# Mutating a nanobody against the Olee1-like protein of Betula pendula

The target was the Olee1-like protein from Betula pendula.

Target sequence: ESRFFVEGKVYCDNCRTQFVTKLSTYMKGAKVSLECRNREGGTLIYSSDSETDKSGTYRIPVDGDHEEEICEIALKKSSDPDCSEVSKDPFLKKSARISLTKNNGISTPVRLANPLGFMKKKPLPECAKALRELGMNPDDVIQ

Starting nanobody, numbered sequentially along the chain: DVQLVESGGGLVQPGGSLRLSCAASGFTFSNYLMSWFRQAPGKEREFIGAIIGDGGNTYYADSEKGRFTISRDNSKNTLYLQMNSLRPEDTAVYYCAALDAYTPDYELQKYYWGQGTLVTVSS

Backbone model:
């Protein structure tokens, strides 16, 4: 009898880089869903909704072992209309995957999901400087 | 401890190809934005490109588009740089760098650097 707890954070991607920067802000009240689908037809097998707290954190209790499924955290609704775009990059979809099985070498029931971000409508003016401090050209990383 | 070890540098003729590797340890590799930089003699360190996640988000400096390909294998904790059509001006020490892309403590975000691997492009 397996029981897991999925924990993760939702942030506003203020620089539209699709990764966390020092200008990112965690979002209270963002809605997410854990969705587990079978591998062949993509049929939804398990679903559970949650909402982030004041620190931008959600926690989802999950029953059962989902070894034969692909489980992902989906961003459902932003709490900030100026920061509500969800990336369509298929590789970011893979980063939202989470393994919910005892057969993956992870012994604890708490499964930490990668932080997920809604994108700001327009990058903040400060973003260029912040990215240059990391050695990056802003034109190469801001989308 | 975070460790990044570059390898695969060496002498190569102009027009040739070379593949660099960066072996990583001491952190959850998939959470890190992995980057390549280079520093030619007498020049400032130059960003080449970066890759995040399982390889979907790649970012390249404009000057290197089309010749260089960044990839990663998260099952081997290894970052790669495939360099094609090499020119003498690509001669540099190539550095692997890591940045925690998903840190909950984003104010402490910083680069970790490898020691570098030398690439020489010469006849």
């Amino acid at each position: 009898e397996s029981r897991f707890f999925v924990e993760g954070k939702v942030y506003c991607d203020n620089c539209r880089t699709q990764f966390v920067t020092k200008l990112s802000t965690y979002m209270k009240g963002a809605k997410v869903s854990l969705e587990c689908r079978n591998r062949e037809g993509g049929t939804l097998i398990y679903s559970s909704d949650s909402e982030t707290d004041k620190s931008g954190t959600y926690r989802i209790p999950v029953d059962g072992d989902h070894e034969e499924e692909i489980c992902e955290i989906a961003l459902k609704k932003s709490s900030d209309p100026d920061c509500s775009e969800v990336s369509k990059d298929p590789f970011l979809k893979k980063s939202a995957r989470i393994s919910l099985t005892k057969n993956n070498g992870i012994s604890t029931p708490v499964r930490l999901a990668n932080p997920l971000g809604f994108m700001k409508k327009k990058p903040l003016p400060e973003c260029a400087k912040a990215l240059r401090e990391l050695g990056m050209n802003p034109d190469d990383v801001i989308q | 401890d975070v460790q990044l070890v570059e390898s695969g540098g060496g002498l190569v003729q102009p027009g040739g190809s070379l593949r660099l590797s960066c072996a990583a340890s001491g952190f959850t590799f998939s959470n890190y934005l992995m980057s390549w930089f280079r520093q030619a003699p007498g020049k400032e360190r130059e960003f080449i490109g970066a890759i995040i996640g399982d390889g979907g988000n790649t970012y390249y400096a404009d000057s290197e588009k089309g010749r260089f390909t960044i990839s990663r294998d998260n099952s081997k904790n290894t970052l790669y740089l495939q360099m094609n059509s090499l020119r003498p001006e690509d001669t540099a020490v190539y550095y692997c760098a890591a940045l925690d892309a998903y840190t909950p403590d984003y104010e402490l975000q910083k680069y970790y650097w490898g020691q570098g691997t030398l690439v020489t492009v010469s006849s």

All structures and binding effects described here came from computation, not measurement.

## 1. N57K and Y59Q

With N57K and Y59Q in CDR2, the binder was predicted to bind about as before. K57 traded packing against target L92 for target Q18 and F91, plus a salt bridge to target D89. Q59 still touched target D140 and V141, but lost the tyrosine's contact with target F19 and its hydrogen bond to the target's T17 backbone. Gains and losses may have cancelled. The starting design remained the parent, the best so far and the base for the next mutant.

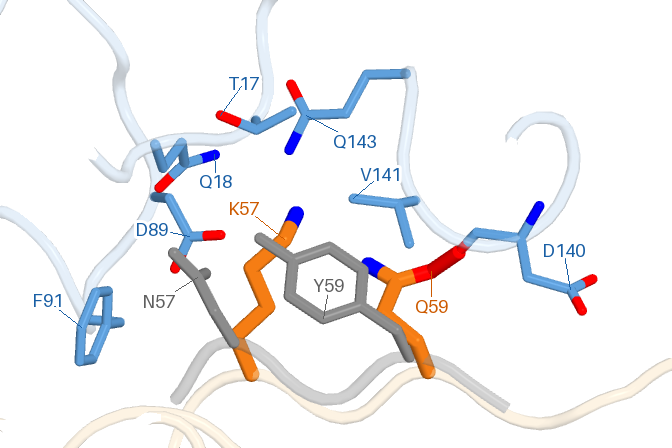
N57K and Y59Q, with old side chains gray, new ones orange, and target residues including T17, D89, F91 and D140 blue. The close-ups each come from a single predicted structure, whose polar contacts are dashed; the text counts only contacts that most of the models share.

## 2. G56Y

G56Y left the binder gripping less tightly, according to the prediction. This CDR2 glycine had no steady target contact, and the mutant could not be placed reliably, so contacts offered no explanation. The loop may have needed glycine's small size or backbone freedom.

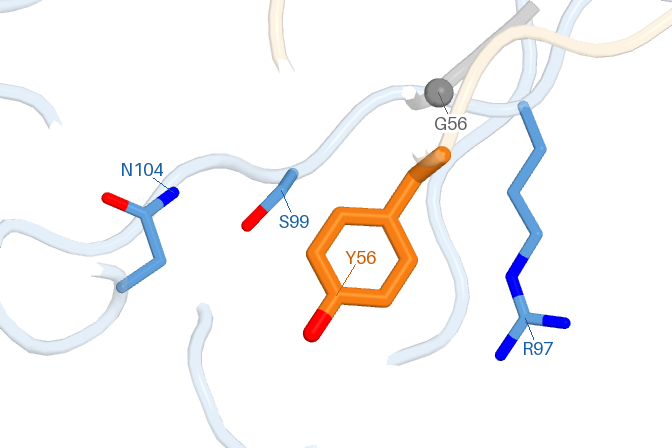
G56Y near target R97, S99 and N104, with the parent overlaid on the new pose.

## 3. G56D and Q109P

For G56D with Q109P, the predicted result was reduced binding, and the pose was uncertain. In the parent, CDR3 residue Q109 hydrogen-bonded to the backbone of target V20. Proline cannot donate a hydrogen bond and restricts a loop's shape, but the binder also lost G56, so either mutation could have been responsible.

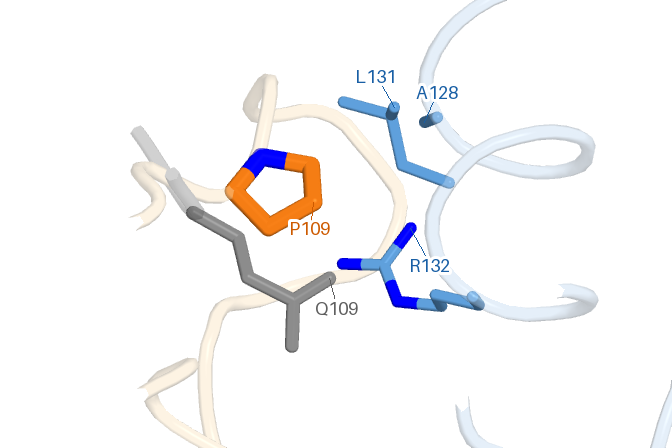
Q109P near target A128, L131 and R132, with the parent overlaid on the new pose.

## 4. Y106F and Y111I

Under Y106F and Y111I, the modelled interface became weaker. In the parent's CDR3, Y106 lay against target V20, K22, S24 and Y26, and Y111 against target L134. The mutations removed a hydroxyl from one site and the whole aromatic ring from the other. No trustworthy pose emerged, and their effects could not be separated.

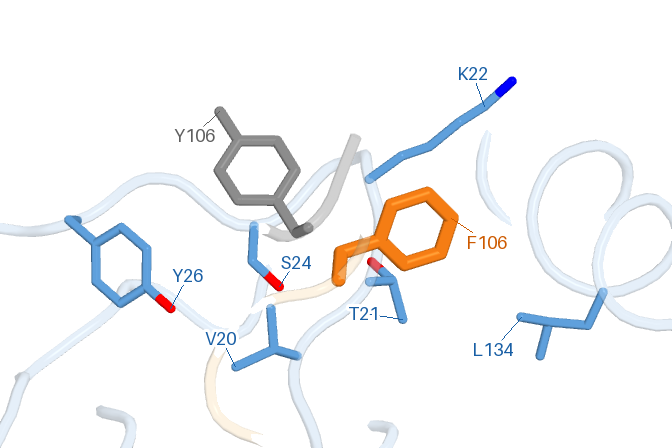
Y106F among target V20, K22, S24 and Y26.

## 5. P104F and Y111Q

Once P104F and Y111Q were introduced into CDR3, the binder was predicted to bind far more tightly. P104 had offered a backbone hydrogen bond to target Y26, whereas F104 spread its ring across target Y11, V20, S24 and Y26. Q111 kept the packing against target L134 and added a hydrogen bond to that residue's backbone.

A phenyl ring suits aromatic and aliphatic neighbours, and a glutamine amide suits exposed backbone, so both mutations could have contributed. This mutant became the parent.

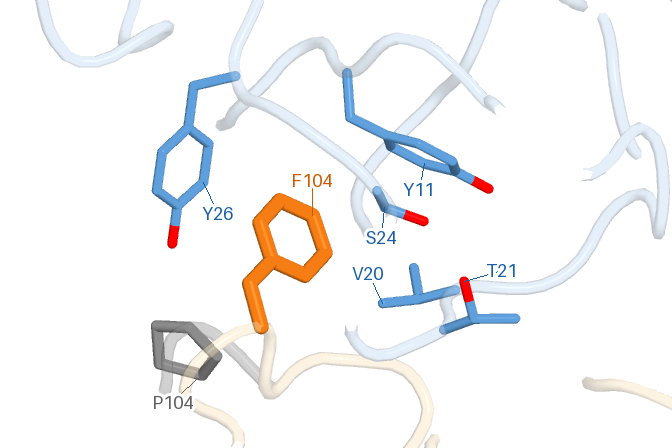
P104F beside target Y11, V20, S24 and Y26, with the previous binder overlaid.

## 6. I52Y and G55N

I52Y and G55N in CDR2 were expected to loosen the binder's hold. Y52 retained isoleucine's contact with target F19 and added a hydrogen bond to the target's V20 backbone. N55, like the glycine, made no lasting contact. However, binder Y59 lost its bond to target T17 and its packing against target V141, while binder F47 lost target D140. These disturbances may have outweighed the new bond.

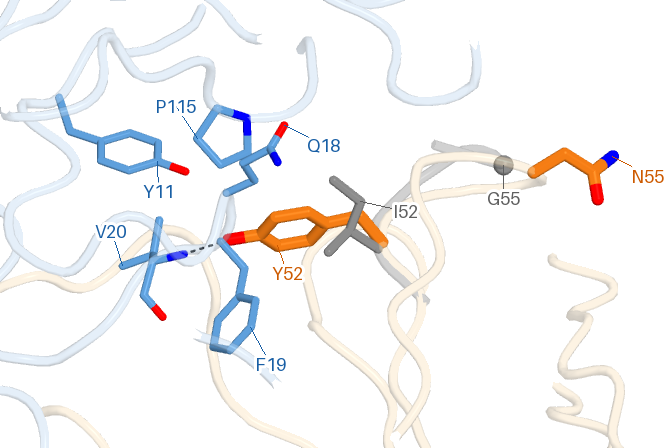
I52Y and G55N with target Q18, F19 and V20, the parent overlaid.

## 7. Y106F and Q111I

For Y106F with Q111I, the prediction was essentially no change. In this parent, Y106 packed only against target K22, while F106 also reached target V20, S24, T25 and Y26. I111 lost the hydrogen bond to target L134 and only grazed that residue. A gain at one site may have offset a loss at the other, and neither mutation was kept.

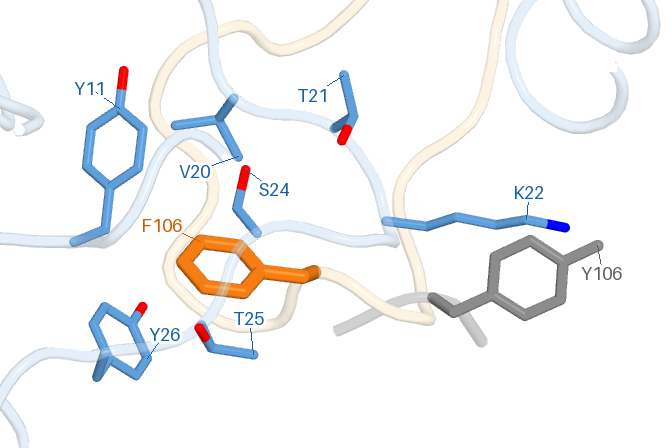
Y106F with target V20, K22, S24, T25 and Y26, the parent overlaid.

## 8. D54I

Under D54I, the computed interface became neither stronger nor weaker. The CDR2 aspartate had merely brushed target F91, and isoleucine made equally faint contacts with target F91, K94, S95 and N114. It probably buried too little hydrophobic surface to matter, and D54 stayed.

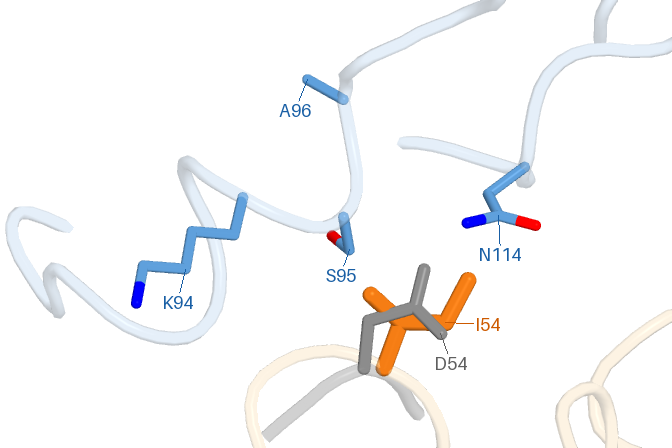
D54I near target K94, S95 and N114.

## 9. L99V

With L99V in place, the binder was predicted to bind much as before. Both side chains at this CDR3 position rested against target L134, suggesting that the smaller hydrophobic residue was sufficient. The parent kept its leucine.

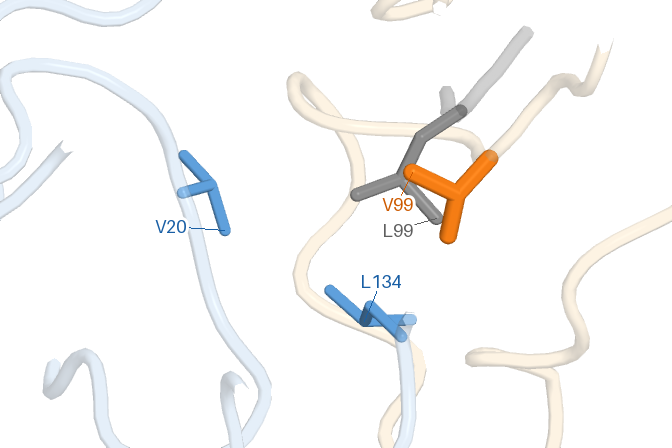
L99V with target V20 and L134.

## 10. Q111K

Q111K left the binder with far weaker predicted binding. Lysine still hydrogen-bonded to the backbone of target L134 but no longer packed against it. The lost packing, or the cost of drawing a charge out of water beside a hydrophobic residue, may explain the drop. Preserving the hydrogen bond was not enough.

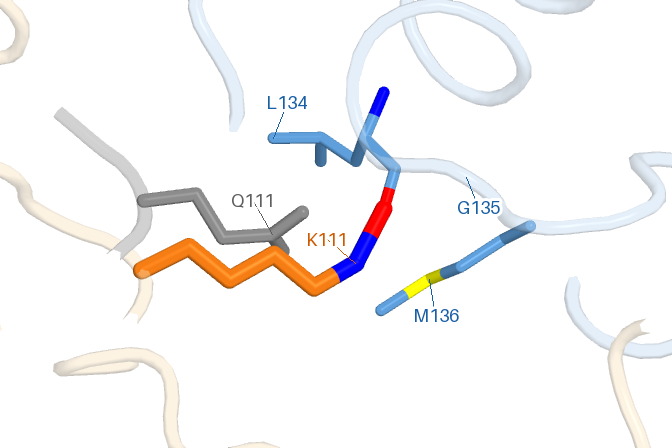
Q111K beside target L134, G135 and M136.

## 11. Y102P and Q111M

For Y102P with Q111M, the prediction was sharply reduced binding, with no dependable pose. Proline removed the CDR3 ring that had rested on target N114 and P115, while methionine removed the amide that had bonded to target L134. Either loss, or a distorted loop, could have been the cause.

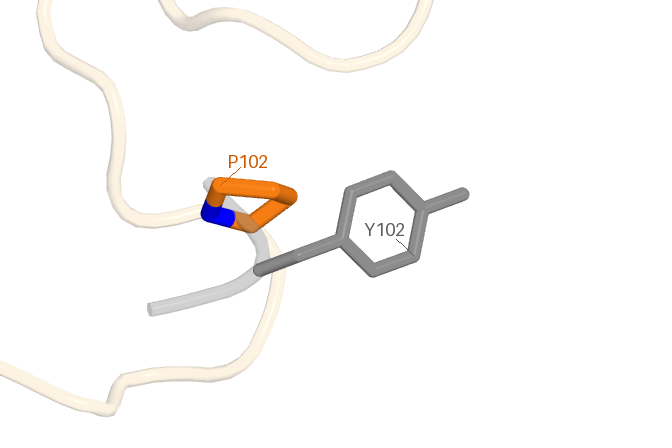
Y102P with the parent overlaid on the new pose and no target residue close enough to draw.

## 12. G55W

Under G55W, the modelled interface became weaker. Tryptophan packed against target F91 and K94, where glycine had made no steady contact, so its own contacts did not explain the result. Both mutants that replaced binder G55 fared worse, hinting that CDR2 favored glycine's flexibility there.

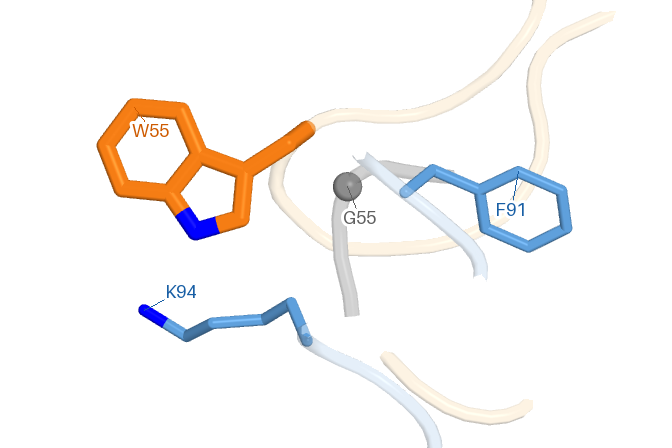
G55W beside target F91 and K94.

## 13. Y106F

With Y106F alone, the binder was predicted to bind more tightly. Where tyrosine had packed only against target K22, phenylalanine met target Y11, V20, K22, S24, T25 and Y26. Binder F104 gave up some packing but gained a backbone hydrogen bond to target Y26. Losing the hydroxyl probably let the ring at 106 settle into this patch.

This mutant became the parent. It differed from mutant 7 only in retaining Q111, implying that Q111I had cancelled the benefit there.

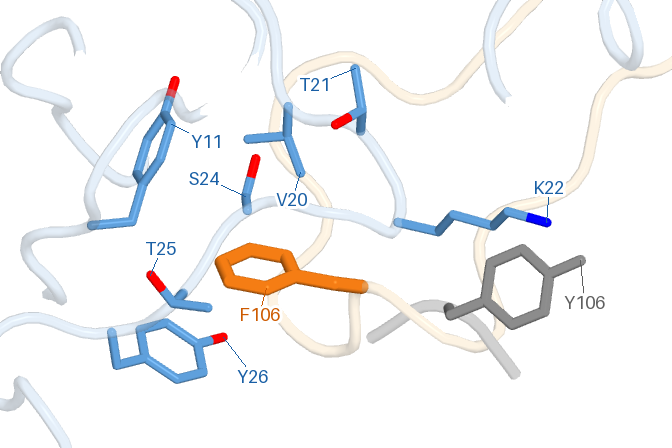
Y106F among target Y11, V20, K22, S24, T25 and Y26, with the previous binder overlaid.

## 14. N57L

N57L was expected to tighten binding slightly. Asparagine had touched target L92, whereas leucine lay against target Q18 and F91, whose aromatic ring plausibly suited a nonpolar neighbour. The mutation was carried into the parent.

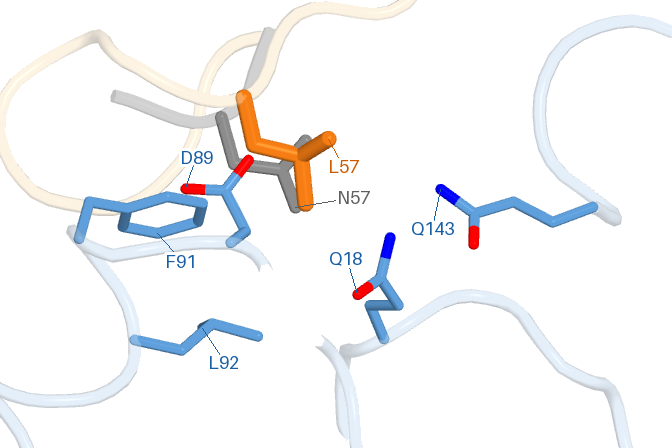
N57L near target Q18, F91 and L92.

## 15. L57A

For L57A, the prediction was little change in binding. Alanine gave up the packing against target Q18 and F91 and only skimmed target Q18, D89 and L92. Binder I52 picked up contacts with target Q18 and L92, perhaps compensating. Leucine's packing thus seemed a minor contribution, and the parent was retained.

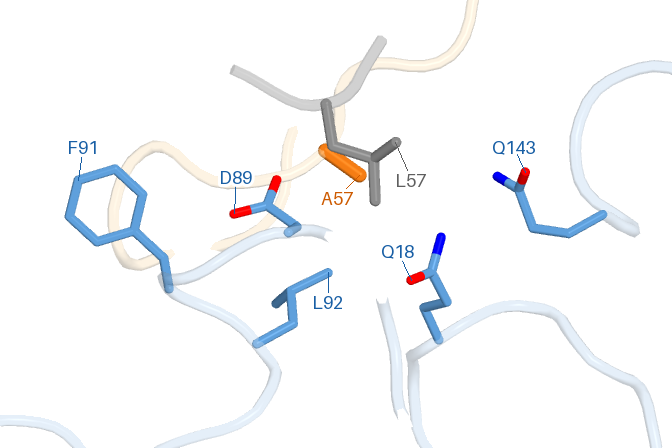
L57A near target Q18, D89, F91 and L92.

## What the target wants from a binder

The best design was mutant 14, carrying N57L, P104F, Y106F and Y111Q. It had a confidently modelled interface and far better predicted binding than the start.

Final sequence: DVQLVESGGGLVQPGGSLRLSCAASGFTFSNYLMSWFRQAPGKEREFIGAIIGDGGLTYYADSEKGRFTISRDNSKNTLYLQMNSLRPEDTAVYYCAALDAYTFDFELQKQYWGQGTLVTVSS

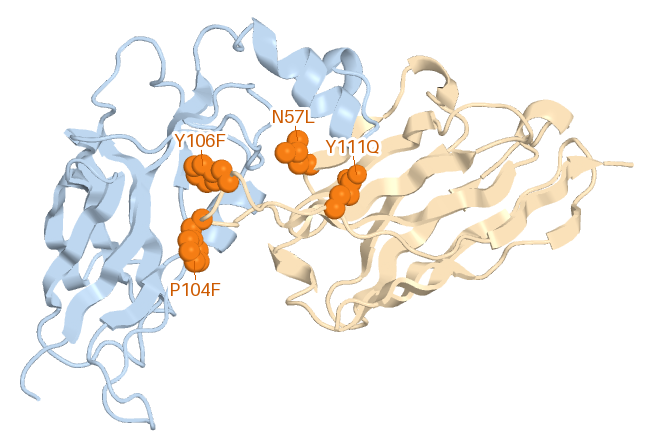
The final complex, with the target pale blue, the binder pale orange and side chains that differ from the start as orange spheres.

The predictions favored a CDR3 with phenylalanines at 104 and 106, facing the target patch around Y11, V20 and Y26. At binder position 111 they favored glutamine, a neutral residue that both packed against target L134 and bonded to its backbone. The large gain came from changing 104 and 111 together, so their shares remained unknown.

Other target backbone contacts persisted from the start: binder A101 and Q109 bonded to target V20, and binder Y59 to target T17. Binder Y102 covered target N114 and P115. These looked worth preserving, although none was tested alone. Binder positions 54, 57 and 99 were tolerant, with a slight preference for leucine over asparagine at 57.

The predictions argued against lysine or isoleucine at binder position 111, and against bulky replacements for binder G55 and G56. Tyrosine at 52 and proline at 102 or 109 were also suspect, though each appeared only in a double mutant.